Reading a minibinder's interface against a relaxase domain, one mutation at a time

The target is a relaxase/mobilization nuclease domain-containing protein from Lactobacillales, and the sequence here may be only one domain of it. Relaxases nick and help transfer DNA when mobile elements move between bacteria. The binder is a 64-residue helical minibinder. Everything below, structures and outcomes alike, is computational prediction; nothing has been measured in an assay.

Target sequence: PTWKDQIRQAVDHTMQNPLIRDFQAFQADLKQQAVKVWERGKHLTYQLLGTNYKSRGTKLGLDYEKETIFNELASRQTQARINQQPVRTINATIDPAQSNPGRTPKLPGHSDSTASHS
Starting binder: MSEEEEVRFYVRLFRKGEGGRKTMEKLWRRNPRLAYRVANRMKSPVVKRFLLNILAEMDAEAAQ

Predicted complex (target, then binder):
């Protein structure tokens, strides 16, 4: 594969990891793959470490442009914040009529408590 | 050119990196239904979300 393909493959690998949610994490993961990335104005520039081979994301393809990457990272960060609010959604409204917290607690070691919760 | 042929043309264009935001905006102005078909046909989830976001922005601005 060409040196541009190597950069493309590294970015593709990084973006397959949904835990990459901000630019610092994006940069760090690419660095583990010997790719440096930095912002320059409206562009991202990628470089294979240890070489003179660098390219703007626009020359690599739409997947690699700043707007595309930042849109995805922002979306992931928004989703992570939604997922971090389970208390507001799950616990506040579920149980006014039927779940009394102290009603029938499952005792440790009871076979009823071995059901996997899905 | 049939609509399906035009969809394949734009999908290929974006996959090659030969189109971007301005390309999708121009496509939306000409035929917003076709623009959505193109975005939804993209295999890359990252690109698909980006293109759909552009189309949502265009729709929202047109509705103001």

The site is a patch of helix and loop on the target. Leu62 offers a greasy spot, Met15, Thr68 and Asn71 sit around it, and Asp63, Glu65, Glu67 and Glu72 make the area distinctly acidic. In the starting model, the binder's Phe14 (helix 1) and Val47 (helix 4) rest on target Leu62, and Phe50 (helix 4) spans Leu62, Glu67, Thr68 and Asn71. Val46 lies against Met15, Thr68 and Glu72. Binder Arg21 and Arg49 form salt bridges with Glu67 and Glu72, while Ser44 and Asn53 hydrogen-bond to Asp63 and Asn71. The starting binder is the first template, and each step is compared with the template of the moment.

Step 1 combines arginine 21 to tyrosine with leucine 51 to phenylalanine. Introduced into this binder, the pair is predicted to be a large setback for binding, so the template stays. Arg21, on helix 2, lies along target Glu67 and pairs with its charge; Leu51, on helix 4, only grazes Leu62. With both changed, the model no longer settles on a pose it trusts. Tyrosine has no positive charge to answer Glu67, which may matter, but the two mutations aren't separated.

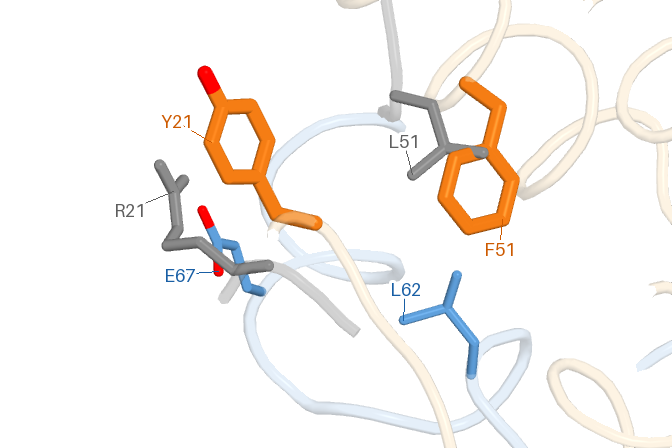
Close-up of arginine 21 to tyrosine and leucine 51 to phenylalanine, old side chains gray, new ones orange, and target Leu62 and Glu67 blue. Dashes in these pictures mark polar contacts in a single prediction; only those that persist from model to model count as bonds in the text.

Step 2 is serine 44 to glycine, alone. Provided it is present, the binder's hold on the target is predicted to loosen badly, and the template is kept. Ser44 sits in the loop before helix 4 and hydrogen-bonds to target Asp63. Glycine has no side chain to offer Asp63, a likely reason the model loses its confident placement.

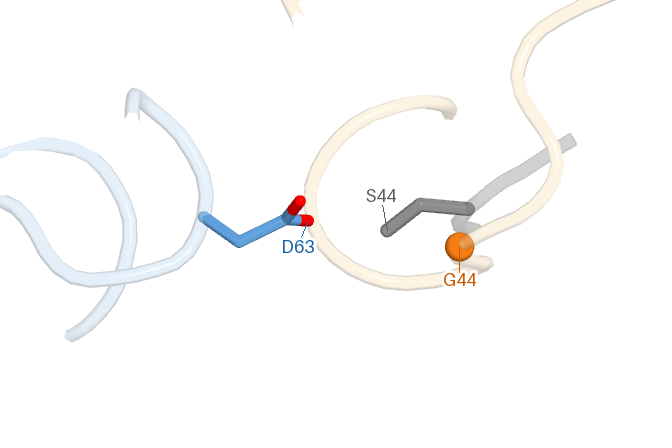
Close-up of serine 44 to glycine, with target Asp63.

Step 3 is glycine 20 to alanine, on helix 2. The mutation appears strongly beneficial to predicted binding, and it becomes part of the template. Gly20 only brushes target Leu62, whereas Ala20 rests properly against it. Nearby, binder Glu18 now touches Thr58, and its backbone hydrogen-bonds to Glu65. A small methyl group suits a greasy neighbor like Leu62, which probably contributes.

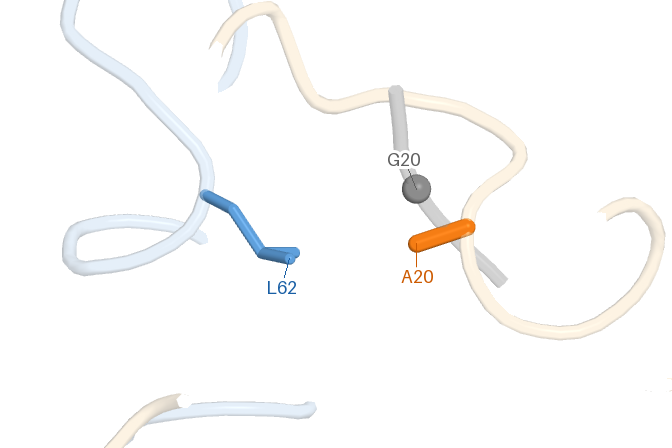
Close-up of glycine 20 to alanine, with target Leu62.

Step 4 is asparagine 53 to tyrosine, on helix 4. Mutant against template, the prediction reads: worse, so it isn't carried forward. Asn53 hydrogen-bonds to target Asn71; Tyr53 lies against that residue without the hydrogen bond, and binder Glu18 loses its contact with Thr58. The larger aromatic side chain may simply be a poor trade for a small polar one here.

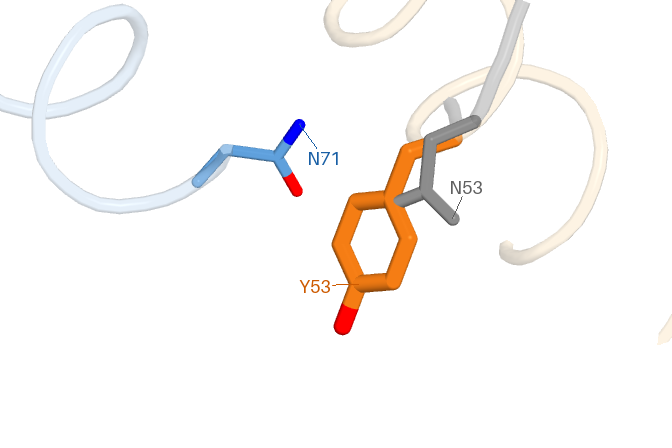
Close-up of asparagine 53 to tyrosine, with target Asn71.

Step 5 pairs lysine 16 to leucine with leucine 51 to arginine. Introduced into this binder, they are predicted to be a severe setback for binding, and the template stands. Lys16, at the end of helix 1, skims target Thr58, Gly61 and Glu65, and Leu51 skims Leu62. Neither new contact can be read, because the model finds no reliable pose. The swap removes a positive charge near Glu65 and puts one near Leu62, either of which could hurt.

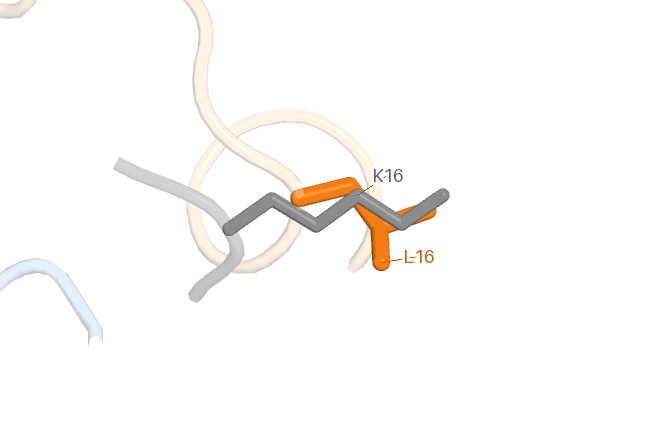
Close-up of lysine 16 to leucine, the variant laid onto the earlier design's pose, with no target residue close enough to be drawn.

Step 6 pairs phenylalanine 9 to tyrosine with asparagine 53 to threonine. With both present, the binder's hold on the target is predicted to tighten, and both enter the template. Residue 9, on helix 1, has no steady contact with the target before or after. Thr53 gives up the hydrogen bond to target Asn71 and rests against it instead, while binder Glu18 loses its contacts with Thr58 and Glu65. The contacts don't explain the gain, and the two mutations can't be credited separately.

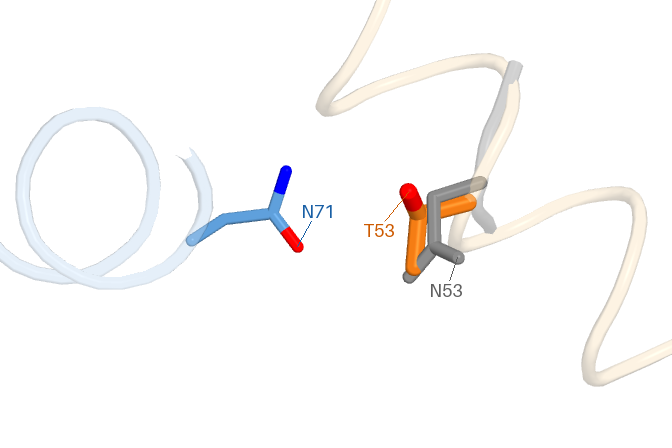
Close-up of asparagine 53 to threonine, with target Asn71.

Step 7 changes two helix 4 residues, valine 47 to methionine and arginine 49 to leucine. The pair appears highly detrimental to predicted binding, and the template is unchanged. Val47 rests on target Leu62 and Asp63, and Arg49 holds a salt bridge with Glu72. In the variant, the pose is too uncertain to interpret. Leucine can't replace Arg49's charge beside Glu72, a plausible part of the loss, though Met47 may share the blame.

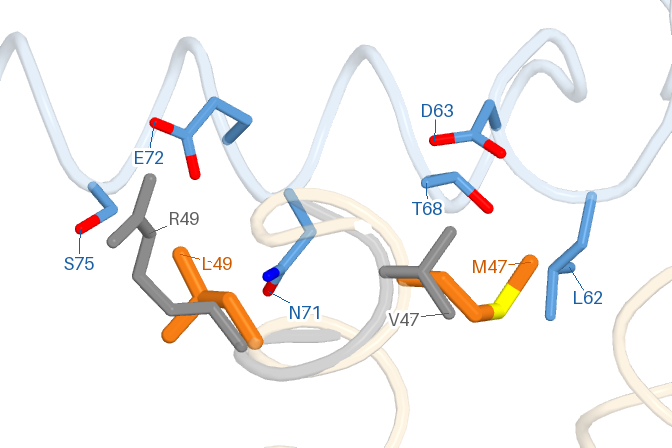
Close-up of valine 47 to methionine and arginine 49 to leucine, the variant laid onto the earlier design's pose, with target Leu62, Asp63, Thr68, Asn71, Glu72 and Ser75.

Step 8 is phenylalanine 50 to glutamine, alone. Mutant against template: much worse, according to the prediction, and it is dropped. Phe50 is the broad contact on helix 4, reaching target Leu62, Glu67, Thr68 and Asn71. With glutamine there, the model has no dependable pose. A polar side chain is probably a poor substitute for a greasy one at the center of this surface.

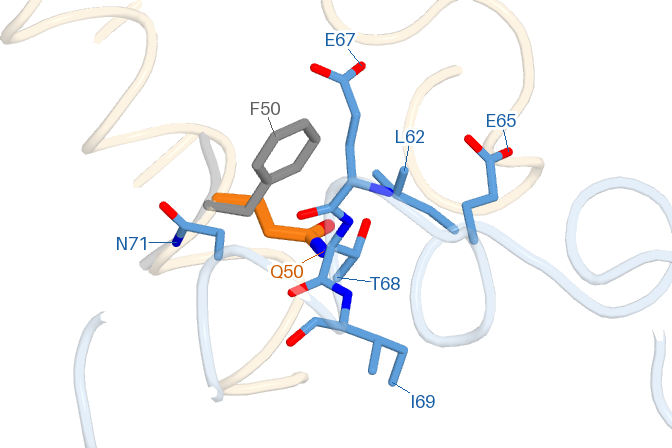
Close-up of phenylalanine 50 to glutamine, the variant laid onto the earlier design's pose, with target Leu62, Glu65, Glu67, Thr68, Ile69 and Asn71.

Step 9 pairs phenylalanine 14 to valine with valine 47 to tryptophan. Introduced together, they are predicted to be a large setback for binding, and the template remains. Both original side chains rest on target Leu62, with Val47 also touching Asp63. The variant gives no trustworthy placement. One side chain shrinks and the other grows a lot, so the fit around Leu62 may suffer, but the step can't say which change does the harm.

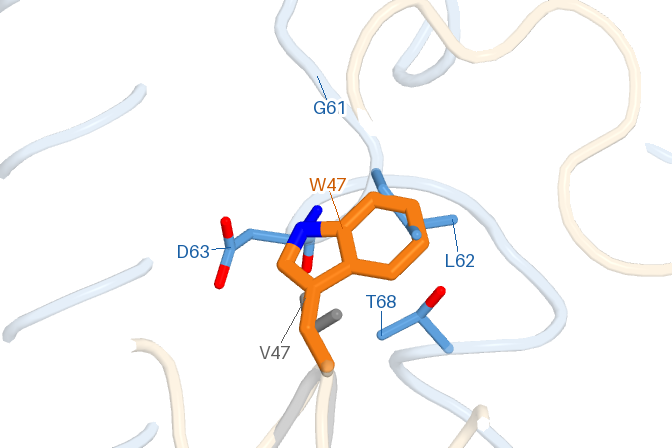
Close-up of valine 47 to tryptophan, the variant laid onto the earlier design's pose, with target Gly61, Leu62, Asp63 and Thr68.

Step 10 pairs glutamate 18 to glycine with valine 46 to isoleucine. Provided both are present, the hold on the target is predicted to tighten, and both join the template. Glu18, in the loop after helix 1, only grazes target Glu65; Gly18 makes a backbone hydrogen bond to it. On helix 4, Val46 touches Met15 and Glu72, and Ile46 keeps those while also reaching Thr68. Removing a negative charge beside Glu65 and adding greasy bulk near Met15 both make sense, but their shares are unknown.

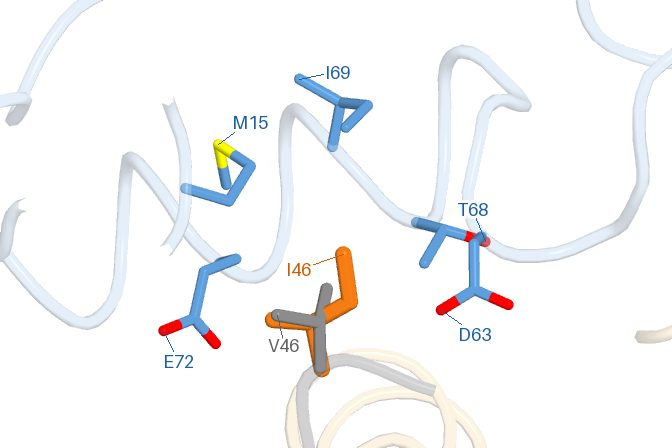
Close-up of valine 46 to isoleucine, with target Met15, Asp63, Thr68, Ile69 and Glu72.

Step 11 pairs arginine 49 to histidine with leucine 51 to isoleucine. The combination appears detrimental to predicted binding, and the template is kept. Arg49's salt bridge with target Glu72 gives way to hydrogen bonds from His49 to Asn71 and Glu72. Ile51 rests on Leu62 more firmly than Leu51 did, yet binder Phe14 loses its contact there. Swapping a full positive charge for a weaker partner to Glu72 may be part of the cost.

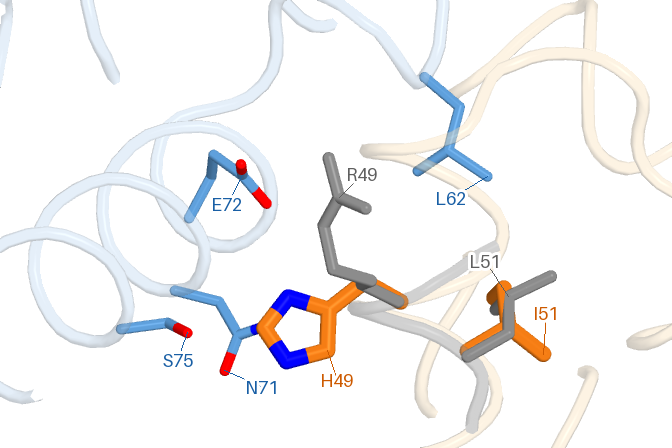
Close-up of arginine 49 to histidine and leucine 51 to isoleucine, with target Leu62, Asn71, Glu72 and Ser75.

Step 12 pairs phenylalanine 14 to methionine with glycine 17 to valine. Mutant against template, the predicted result is much worse, and neither is carried on. Phe14 rests on target Leu62, but Met14 just grazes it. Residue 17, in the loop after helix 1, goes from skimming Leu62 and Glu65 to skimming Glu65 alone. The backbone hydrogen bond from Gly18 to Glu65 and Ile46's contact with Thr68 also vanish. Losing the aromatic contact on Leu62 is a reasonable suspect, not a proven one.

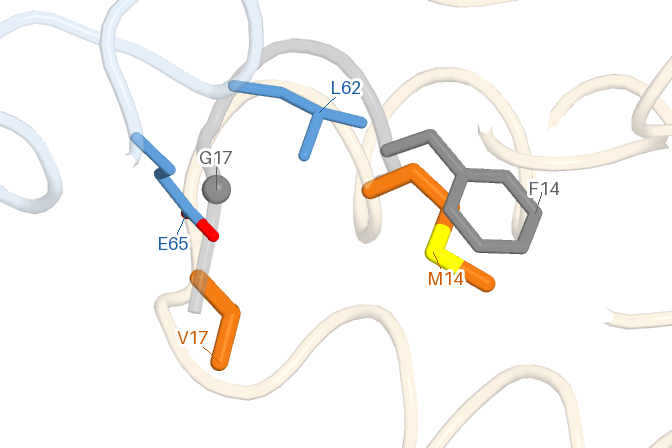
Close-up of glycine 17 to valine and phenylalanine 14 to methionine, with target Leu62 and Glu65.

Step 13 is phenylalanine 50 to leucine, alone. Introduced into this binder, it is predicted to be a neutral change for binding, so the template stays as it is. Leu50 keeps Phe50's contacts with target Glu67, Thr68 and Asn71 and loses only the one with Leu62. Leucine is still greasy and fairly large, which is probably why the swap is tolerated.

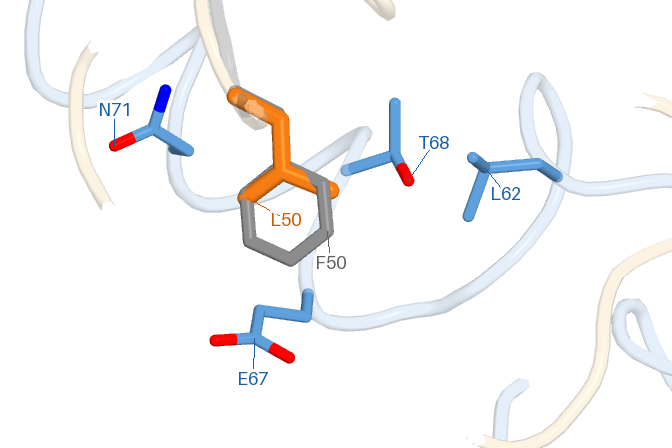
Close-up of phenylalanine 50 to leucine, with target Leu62, Glu67, Thr68 and Asn71.

Step 14 pairs isoleucine 46 to valine with arginine 49 to tryptophan. With both present, the binder's hold is predicted to loosen severely, and the template doesn't change. Ile46 covers target Met15, Thr68 and Glu72, and Arg49 pairs with Glu72. No confident placement survives the double change. Tryptophan carries no charge to meet Glu72, which may weigh heavily, though the mutations aren't tested apart.

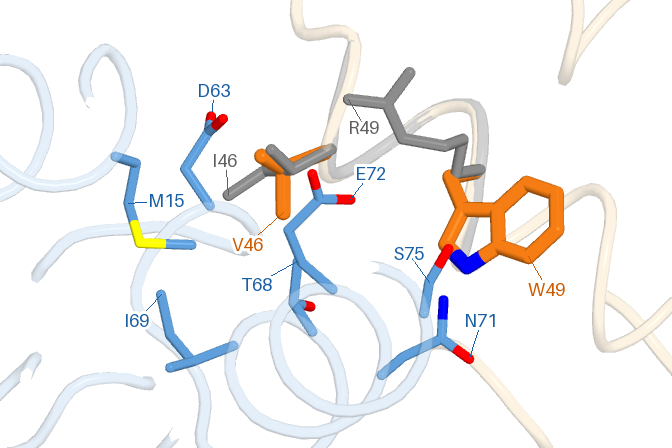
Close-up of isoleucine 46 to valine and arginine 49 to tryptophan, the variant laid onto the earlier design's pose, with target Met15, Asp63, Thr68, Ile69, Asn71, Glu72 and Ser75.

Step 15 pairs serine 44 to histidine with isoleucine 46 to tyrosine. The pair appears strongly detrimental to predicted binding, and it is set aside. On paper the interface grows: His44 hydrogen-bonds to target Asp12 as well as Asp63, and Tyr46 keeps Ile46's contacts, adds Asp63 and Ile69, and hydrogen-bonds to Asp63's backbone. The contacts don't explain the loss. A longer contact list isn't automatically a better interface.

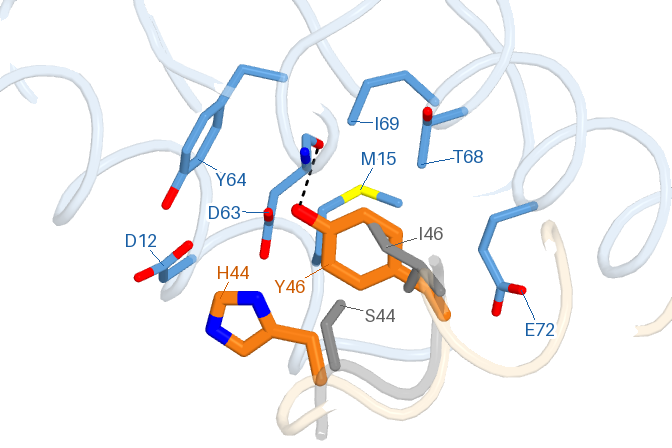
Close-up of isoleucine 46 to tyrosine and serine 44 to histidine, with target Asp12, Met15, Asp63, Tyr64, Thr68, Ile69 and Glu72.

Step 16 is arginine 15 to leucine, on helix 1. Mutant against template, the prediction calls them equivalent, and the template is retained. Both side chains merely skim target Gly61 and Leu62, and binder Ile46 loses its touch on Thr68. A residue this peripheral probably has little say either way.

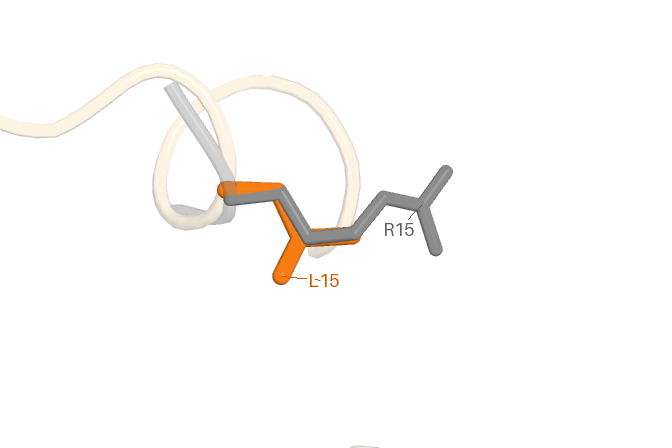
Close-up of arginine 15 to leucine, with no target residue close enough to be drawn.

Step 17 pairs glycine 18 to isoleucine with arginine 49 to serine. Introduced into this binder, they are predicted to be a large setback for binding, and the template holds its place. Ile18 has no steady contact, so the backbone hydrogen bond to target Glu65 is gone. Ser49 hydrogen-bonds to Asn71 but can't form Arg49's salt bridge with Glu72, and Ile46 loses Met15. The missing charge is a likely contributor, alongside whatever Ile18 costs.

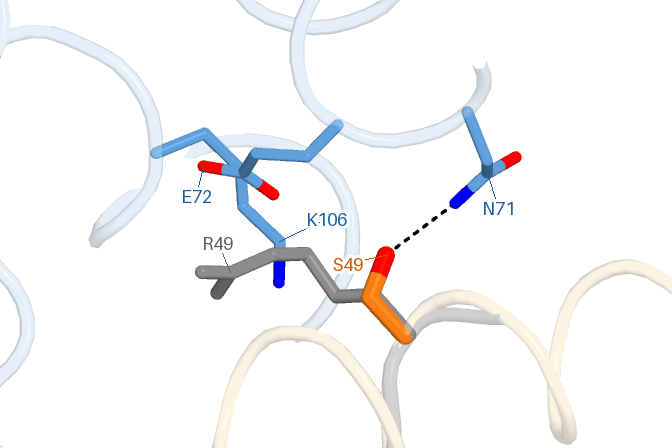
Close-up of arginine 49 to serine, the old binder laid onto the new pose, with target Asn71, Glu72 and Lys106.

Step 18 pairs phenylalanine 14 to glutamate with alanine 20 to asparagine. Provided both are present, the hold on the target is predicted to loosen greatly, and the template is kept. Glu14 still touches target Leu62 and gains a backbone-to-backbone hydrogen bond with it, but its negative charge lies close to Asp63. Asn20 only grazes Leu62 and Glu65. Arg21 gains contact with Glu67, while Ile46 loses Thr68 and Phe50 loses Leu62. Like charges side by side probably hurt, though the step doesn't isolate them.

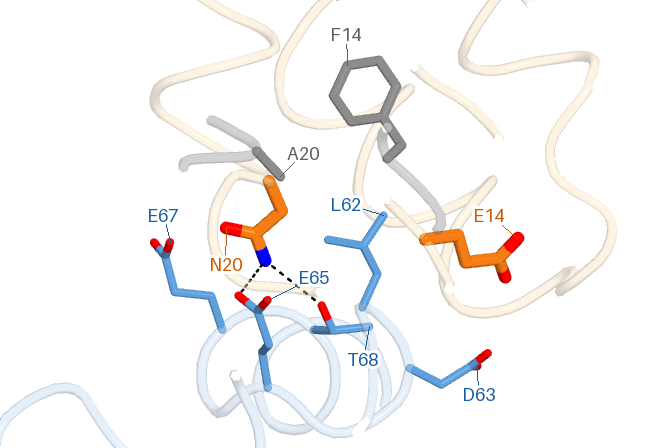
Close-up of phenylalanine 14 to glutamate and alanine 20 to asparagine, with target Leu62, Asp63, Glu65, Glu67 and Thr68.

Step 19 is glycine 17 to proline, alone. The mutation appears inconsequential for predicted binding, and the template stays put. Gly17 skims target Leu62 and Glu65; Pro17 skims Thr58 instead, and Gly18's backbone hydrogen bond to Glu65 disappears. Light contact on both sides fits a small effect, and that hydrogen bond may not be worth much by itself.

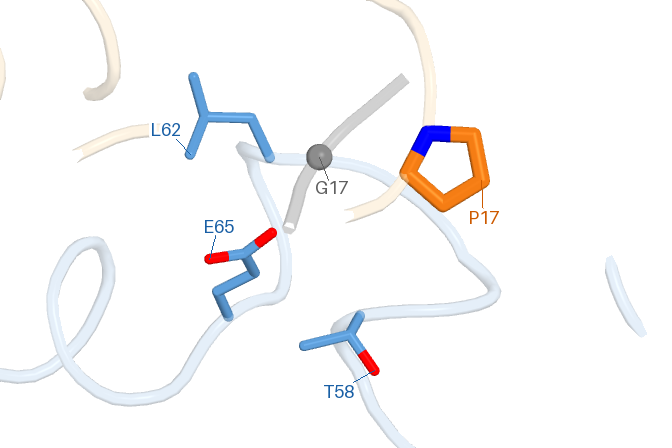
Close-up of glycine 17 to proline, with target Thr58, Leu62 and Glu65.

The best design overall is therefore the template from step 10, carrying phenylalanine 9 to tyrosine, glutamate 18 to glycine, glycine 20 to alanine, valine 46 to isoleucine and asparagine 53 to threonine. It is predicted to bind far better than the starting binder, with a confidently modelled interface.

Final binder: MSEEEEVRYYVRLFRKGGGARKTMEKLWRRNPRLAYRVANRMKSPIVKRFLLTILAEMDAEAAQ

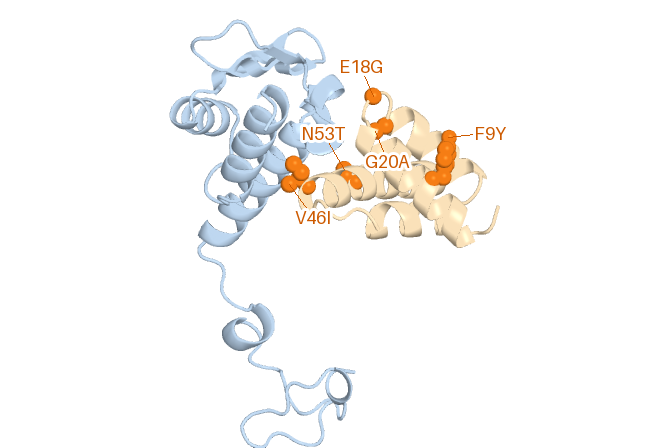
The whole final complex, target pale blue and binder pale orange, with the side chains that differ from the start as orange spheres.

So what does this target want? The predictions favor a greasy core around target Leu62. Position 50 should be large and nonpolar: phenylalanine and leucine come out level, glutamine fails. Phenylalanine at 14 and valine at 47 are the safe choices, since every replacement tried there did much worse, though always alongside another mutation. Position 20 wants alanine over glycine, and asparagine did badly there in a pair. Isoleucine at 46 suits the Met15, Thr68 and Glu72 surface, but its gain came together with glycine 18.

Around that core, the predictions favor answering the acidic residues. Arginine at 49, facing Glu72, outperforms histidine, leucine, tryptophan and serine, and arginine at 21, facing Glu67, outperforms tyrosine, again always in paired tests. Keep serine at 44 for Asp63: glycine fails by itself, and histidine fails in a pair despite extra contacts. At 53, a small threonine looks fine beside Asn71, while tyrosine is worse.

Avoid adding negative charge near Asp63 and Glu65, putting polar groups on Leu62, or trading away the arginines. Positions 15 and 17 tolerate at least the single swaps tried, so they are reasonable places to change things for other reasons.